A helical minibinder against a protein tyrosine phosphatase

We start with a 75-residue minibinder that lays two helices against a protein tyrosine phosphatase from Endozoicomonadaceae. Every structure and binding outcome here is computed rather than measured.

The starting design is: MELTEEELIELANRALYLIMKLLNRAIREIAEAAGSKEAFFEAQEEVDEIMEEAQEEIYKLIKKFAKKKKKKKKQ

The target is: MIIRVLFVCLGNICRSPTAHGVFVKQIVDAGLSENIHVDSAGTSGWHKGSLPDSRSMEVALAKGYDLSFIRSRQVLLDDYRKQDLILAMDKENLETLRSQCPEEFQQKLGLFLSFVDSVSAREVPDPYYDGDENFEQVLSLIEDGGFALLKHLQKSHASGLCSFPMGA

In silico complex, binder last:
């Protein structure tokens, strides 16, 4: 059984490609490459076909994450059917997903950082306008989110269930 | 103000990114009010095309401006 995870932000150039590449490496390191499929997309298609933002790629590569296989794309209607979890980087991304998602698939949607047990589990801020230090902070948040998600999926795999955690 | 071509392009990209964000939000709100998920997808595709066209035209203007500065600098 393959669990399909989609990370979503606005442009699919900064946050969701970083989550995509980080989580792929975390899955590989855990030996779960045959159990979890990872993809990413944006609520806008303006950057379609582009590599991730060079600032995101640079910060990620310095920590051993290669994002160069990722190309920006828009979320498609078929994603709501095909994906098991559709994880928004922030609340605005989530609102857009909810507005477009067929009613029968709404339970697939949630915030990426909701898997982090911290009471401060939040949104991944959009670093586009900011300096390198904010891209590093975004990467660190994404690493925490990815580890928490992986832990959740390992528990769900053992139980045969895939659901969002109760509470934040 | 003595911005390079590269700096002008970066400034334009930041402005276009902000515009894209605001338009994405606006068409979501309008599509919700209209009760049509189809309207969102159609409008977003049109917005993406408009953004691409705007970027092309702004880059042409920036390059034209940078070319004039280069001629003045050589004088």
């Amino acid at each position: 059984m393959i669990i399909r995870v989609l990370f979503v932000c606005l442009g699919n150039i900064c946050r969701s490609p970083t989550a995509h590449g980080v989580f792929v490496k975390q899955i590989v390191d855990a030996g779960l490459s045959e159990n979890i499929h990872v993809d990413s997309a944006g609520t806008s298609g303006w950057h379609k076909g582009s590599l991730p933002d060079s600032r995101s790629m640079e910060v990620a590569l310095a920590k051993g994450y290669d994002l160069s296989f990722i190309r920006s794309r828009q979320v498609l209607l078929d994603d709501y059917r095909k994906q098991d979890l559709i994880l928004a980087m922030d609340k605005e991304n989530l609102e857009t997903l909810r507005s477009q998602c067929p009613e029968e698939f709404q339970q697939k949607l949630g915030l990426f950082l909701s898997f982090v047990d911290s009471v401060s589990a939040r949104e991944v801020p959009d670093p586009y306008y900011d300096g390198d230090e904010n891209f590093e902070q975004v990467l660190s948040l994404i690493e925490d989110g990815g580890f928490a998600l992986l832990k959740h999926l390992q528990k769900s795999h053992a139980s045969g269930l895939c659901s969002f955690p109760m509470g934040a | 103000m003595e911005l390079t071509e590269e700096e002008l392009i970066e400034l334009a990209n930041r402005a276009l990114y902000l515009i894209m964000k605001l338009l994405n939000r606006a068409i979501r709100e309008i599509a919700e009010a209209a009760g049509s998920k189809e309207a969102f997808f159609e409008a977003q595709e049109e917005v993406d095309e408009i953004m691409e066209e705007a970027q092309e035209e702004i880059y042409k203007l920036i390059k034209k401006f940078a070319k004039k500065k280069k001629k003045k600098k050589k004088q």

On the binder's first helix, Tyr17 sits among target Leu10, His47, Asp126, Tyr128 and Tyr129, while binder Arg25 and Arg28 form salt bridges with target Glu92 and Glu95. The second helix brings Lys37, Phe40 and Phe41 against target Gln100, and its Asp48 hydrogen bonds to the target loop running from Ser44 to Trp46. Binder Leu16, Met20, Met51 and Gln55 gather around that tryptophan.

1. Introduced into this binder, Asn13Asp is predicted to be a neutral change for binding. Both asparagine and aspartate only graze target Tyr128 from the first helix, so the added charge probably has little to act on. The starting design remains the running best.

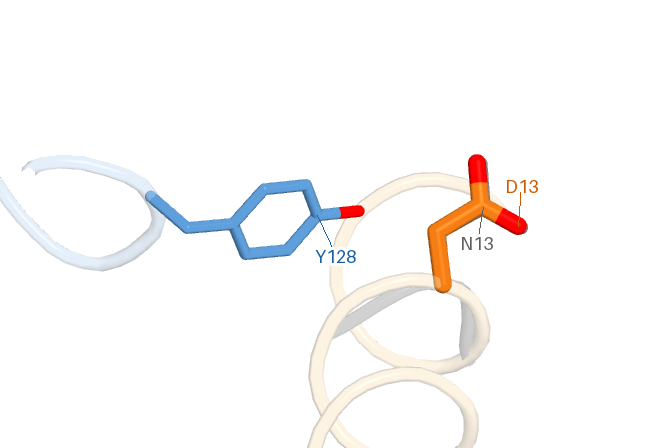
Asn13Asp is shown beside target Tyr128, with the old side chain in gray, the new one in orange and the target in blue. Only one of the repeated predictions is pictured each time, with dashes for its possible hydrogen bonds; the discussion ignores those that don't recur across predictions.

2. With Asn24Tyr, the modelled binder grips the target worse. This first-helix asparagine rests on target Leu10 and hydrogen bonds to both backbone and side chain of target Thr43. Tyrosine loses those interactions and bonds to target Gln74 instead. The ring may be too bulky to settle in the same place, and we leave it behind.

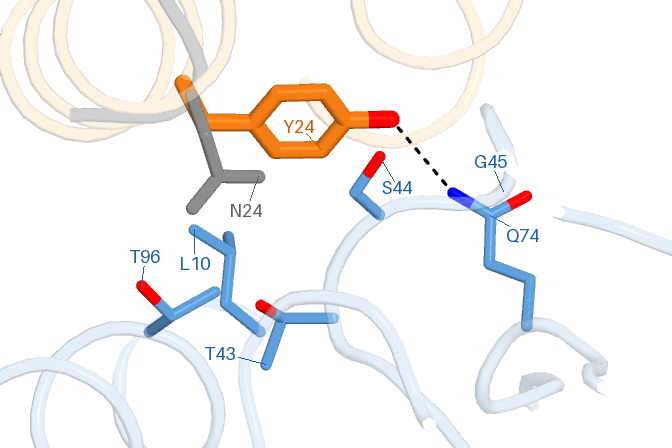
Asn24Tyr is shown with target Leu10, Thr43, Ser44 and Gln74.

3. The prediction for Leu18Tyr with Lys37Leu is that the pair weakens binding. At binder position 18, a backbone hydrogen bond to target Tyr129 gives way to packing. Binder Leu37 lies against target Leu77, Gln100 and Pro102 but lacks lysine's bond to the target Ser99 backbone. The new packing may not repay the lost polar contacts, though we cannot single out either mutation. Neither is kept.

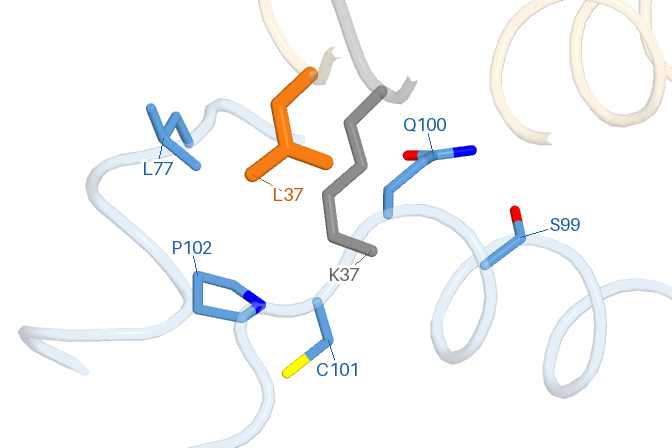
Lys37Leu is shown with target Leu77, Ser99, Gln100 and Pro102.

4. After Asp48Asn, computed affinity holds. The amide keeps the hydrogen bonds to the backbone of target Gly45 and Trp46, and exchanges target Ser44 for Gln74 as a further partner. This suggests that the loop can be held without a negative charge here. The running best is unchanged.

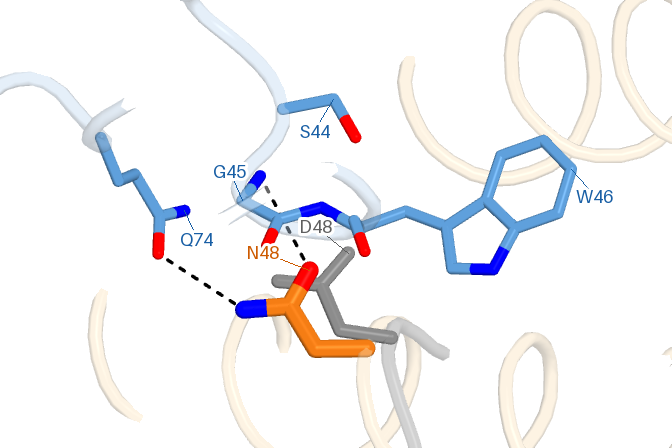
Asp48Asn is shown with target Ser44, Gly45, Trp46 and Gln74.

5. Tyr17Pro is expected to weaken binding greatly. Tyrosine fills a site between target loops and hydrogen bonds to target Asp126, whereas the mutant cannot be placed reliably on the target at all. Proline removes the ring and hydroxyl and also tends to break helices, so both contact and shape may suffer. Tyrosine stays.

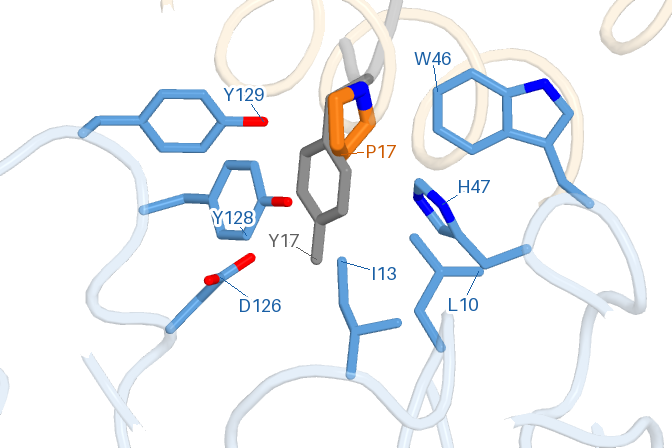
Tyr17Pro is shown with target Leu10, His47, Asp126, Tyr128 and Tyr129.

6. The Leu16Ala, Asn24Leu and Asp48Gly mutant is one to drop, as it is predicted to bind far worse. The original side chains respectively cover target Trp46, bond to target Thr43 and hold the loop between them. No dependable complex emerges for the mutant. Loosening that whole stretch at once is a plausible cause, but we cannot apportion the blame.

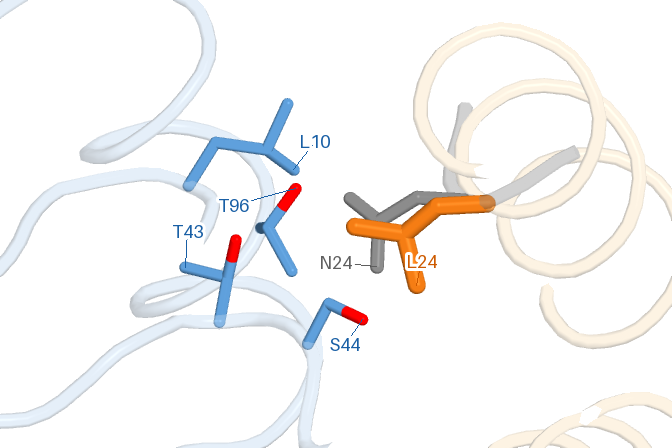
Asn24Leu is shown with target Leu10, Thr43, Ser44 and Thr96.

7. Introduced into the first helix, Lys21Arg is a neutral change for predicted binding. Arginine leans on target Leu10 just as lysine does, presumably because both offer a long hydrocarbon stem. We keep the lysine.

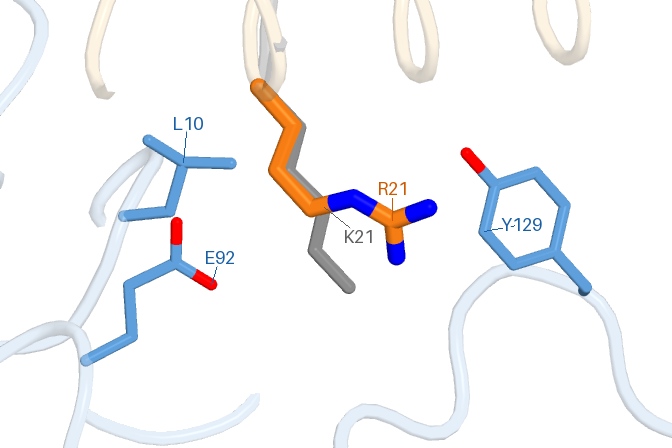
Lys21Arg is shown with target Leu10, Glu92 and Tyr129.

8. With Gln55Ile, the binder is predicted to grip the target worse. Isoleucine still meets target Trp46 from the second helix, but binder Asp48 loses its hydrogen bonds to target Ser44 and the Trp46 backbone. A branched side chain may shift how the helix meets this loop. Glutamine stays.

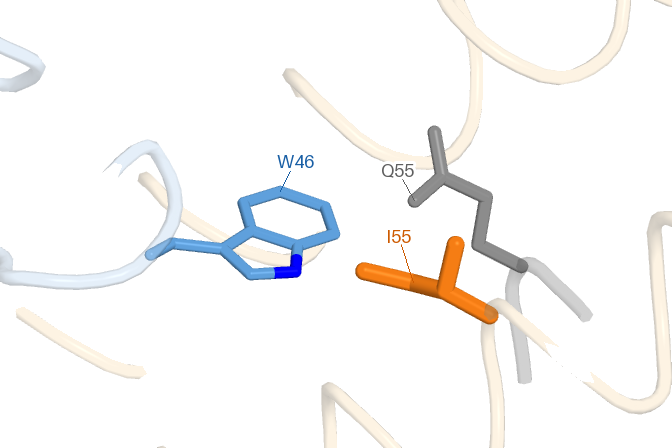
Gln55Ile is shown with target Trp46.

9. The expectation for Leu16Ile, Gln44Leu and Glu52Gln together is that they weaken binding severely. Beforehand, binder Leu16 rests on target Trp46, binder Gln44 rests on target Ser44, and binder Glu52 only skims the tryptophan. Afterward there is no trustworthy placement, so contacts cannot tell us which mutation does the harm. All three are discarded.

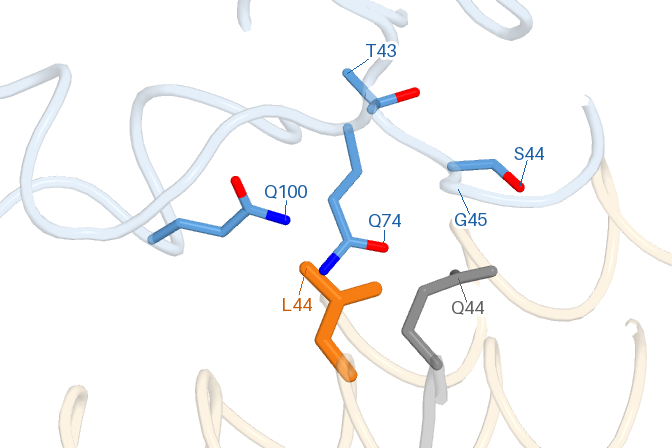
Gln44Leu is shown with target Thr43, Ser44, Gly45 and Gln74.

10. As a result of Lys37Thr, predicted affinity increases. Threonine gives up the hydrogen bond to the target Ser99 backbone, stays against target Gln100 and adds contact with target Leu77. A compact side chain may fit here more comfortably than a long, charged one. Leucine also reaches target Leu77 in the third mutant, so that contact is no guarantee. This design becomes the running best.

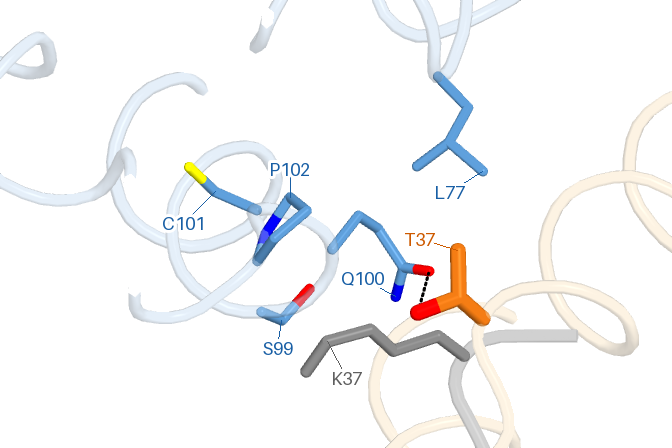
Lys37Thr is shown with target Leu77, Ser99 and Gln100.

11. Glu10Arg is expected to leave binding as is. The first-helix glutamate makes only glancing contact with target Arg55, and arginine finds no lasting partner. The position seems too peripheral for even a charge reversal to matter, and we do not carry it forward.

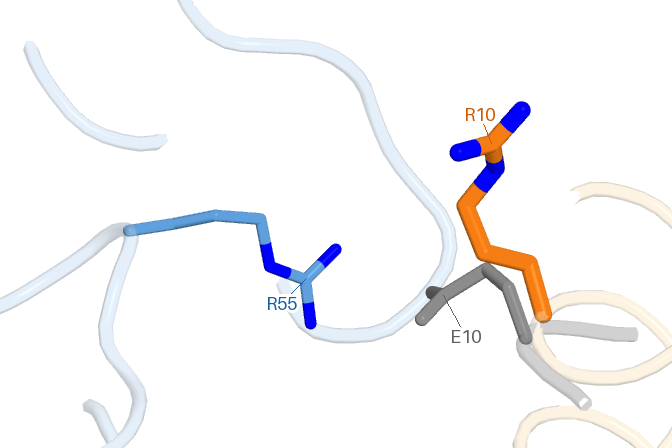
Glu10Arg is shown with target Arg55.

12. The Met20Asp, Arg28Thr and Phe40His mutant is a keeper, predicted to bind the target better. Where methionine only packs, binder Asp20 hydrogen bonds to target Ser44 while still touching Trp46. Binder Thr28 surrenders the salt bridge to target Glu95 but retains a hydrogen bond to target Thr96. Binder His40 preserves phenylalanine's packing and adds a bond to target Ser99. Elsewhere, binder Thr37 gains a bond to the target Gln100 backbone, and binder Asn24 loses its bond to the target Thr43 side chain. Pairing with the target's hydroxyls may explain the gain, though the credit belongs to the set. All three enter the running best.

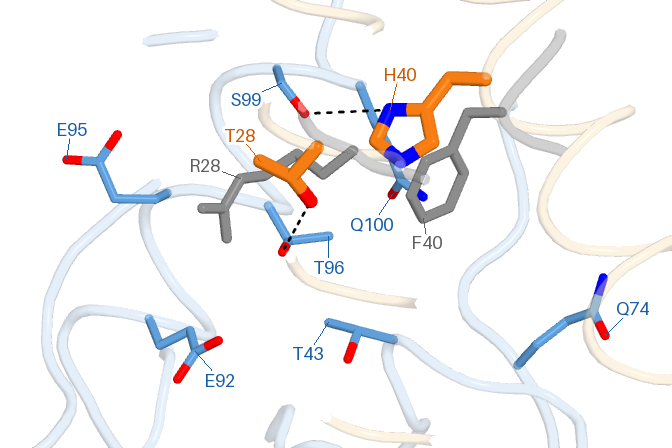
Arg28Thr and Phe40His are shown with target Glu95, Thr96, Ser99 and Gln100.

13. Introduced together, Asn24Ala, His40Ala and Gln44Met are a large setback for predicted binding. Binder Ala24 loses the hydrogen bonds to target Thr96 and the Thr43 backbone, while binder Ala40 loses the bond to target Ser99 and hardly reaches Gln100. The methionine gains contact with target Gln74, which apparently cannot make up for two truncated side chains. We keep none of them.

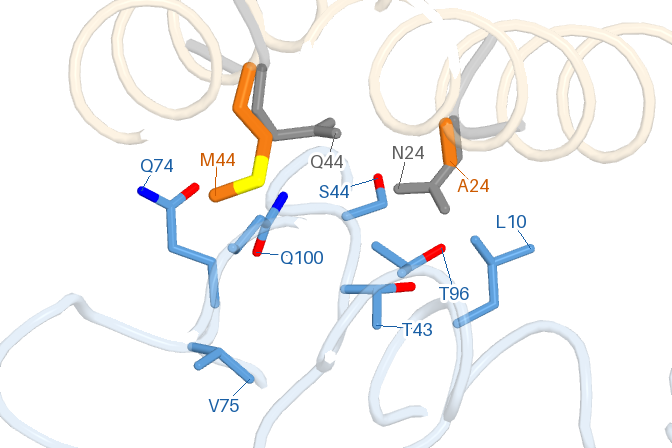
Asn24Ala and Gln44Met are shown with target Leu10, Thr43, Gln74 and Thr96.

14. With Asn24Thr and Asp48Asn, the modelled binder grips the target better. Binder Thr24 stays on target Leu10 but sheds the bonds to target Thr43 and Thr96. Binder Asn48 keeps a bond to the target Gly45 backbone and trades the one to Trp46 for one to target Gln74. These contacts do not readily explain the gain. Asp48Asn alone is neutral in the starting design, but its surroundings have since changed, so we cannot simply credit the threonine. Both join the running best.

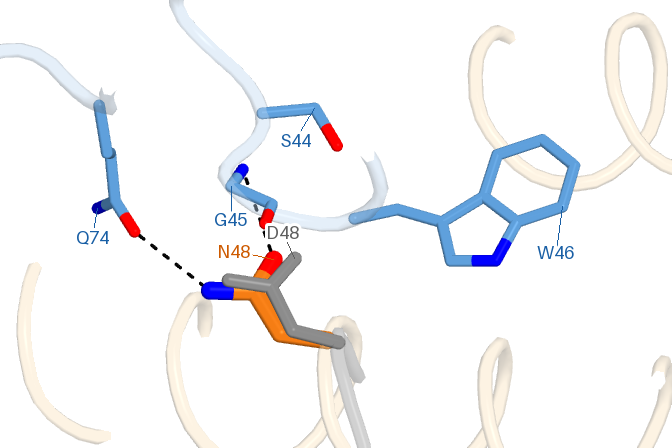
Asp48Asn is shown beside target Ser44, Gly45, Trp46 and Gln74.

15. The prediction for Leu18Ala is that it leaves binding unchanged. This position bonds to target Tyr129 through its own backbone, which alanine does too, so the leucine side chain seems dispensable. The running best stays as it is.

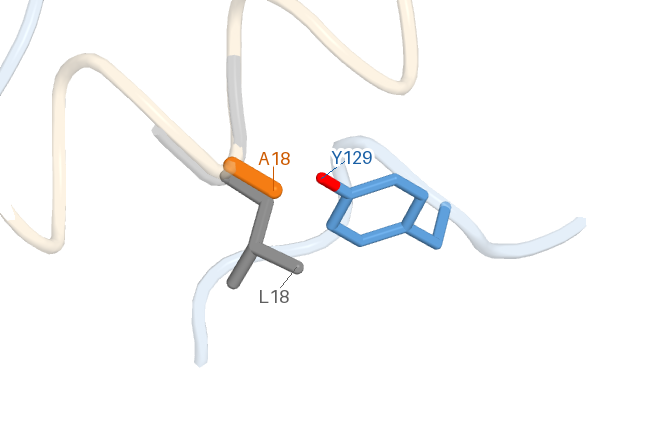
Leu18Ala is shown with target Tyr129.

16. As a result of Thr24Ser, Arg25Glu and Gln44Met, computed affinity decreases sharply. Serine lacks threonine's methyl group and scarcely reaches target Leu10. Binder Glu25 puts a negative charge beside target Glu92, where arginine made a salt bridge. Binder Lys21 picks up that glutamate and the methionine settles on target Ser44, but binder Arg14 and Thr37 lose their bonds to the target backbone. Repulsion and thinner packing are likely contributors, though neither is tested alone. The mutant is discarded.

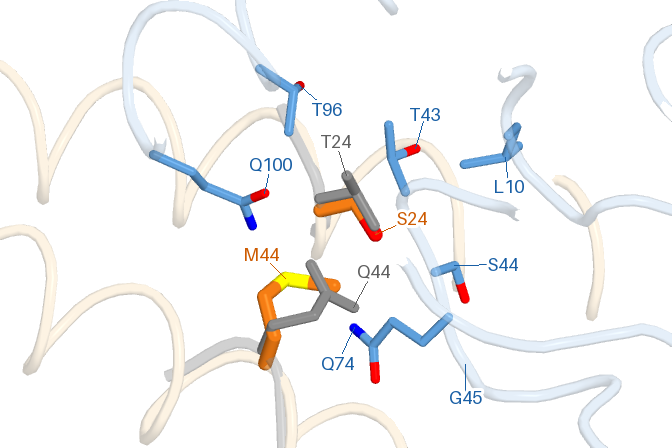
Gln44Met and Thr24Ser are shown with target Leu10, Thr43, Ser44 and Gln74.

The best design overall is the fourteenth mutant, which carries Met20Asp, Asn24Thr, Arg28Thr, Lys37Thr, Phe40His and Asp48Asn. Its modelled interface is confident, and it is predicted to bind far better than the start.

Its sequence is: MELTEEELIELANRALYLIDKLLTRAITEIAEAAGSTEAHFEAQEEVNEIMEEAQEEIYKLIKKFAKKKKKKKKQ

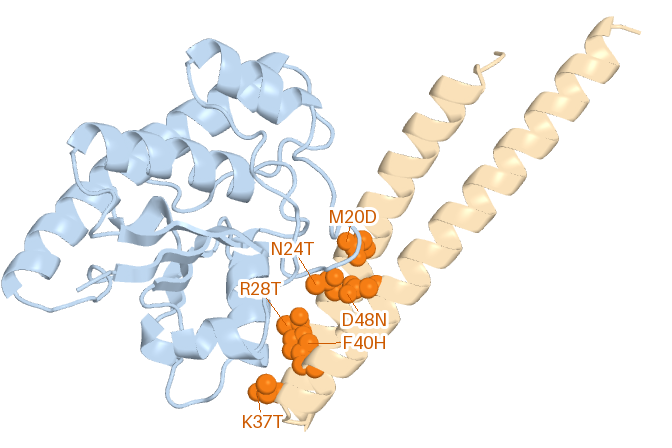
The whole final complex is shown with the target in pale blue, the binder in pale orange and the side chains that differ from the start as orange spheres.

So what does this target want? On the binder's first helix, the predictions favor a tyrosine at 17 reaching target Asp126, a modest side chain such as threonine at 24 against target Leu10, and a positive charge at 25 facing target Glu92. Along the target loop from Ser44 to Trp46, they favor hydrogen bonding from binder Asp20 and Asn48, with binder Leu16, Met51 and Gln55 around the tryptophan. Along the target helix from Thr96 to Gln100, they favor compact polar residues, namely binder Thr28, Thr37 and His40, beside the ring of binder Phe41. Several of these preferences rest on grouped mutations or on contacts alone.

Binder positions 10, 13, 18 and 21 tolerate the single mutations tried. The predictions argue against proline at binder position 17, tyrosine at 24 and isoleucine at 55, and against combinations that strip side chains from 24, 40 or 48 or put an acid at 25. Every mutant with a hydrophobic replacement for binder Gln44 also fares far worse in the models, although always in the company of other mutations.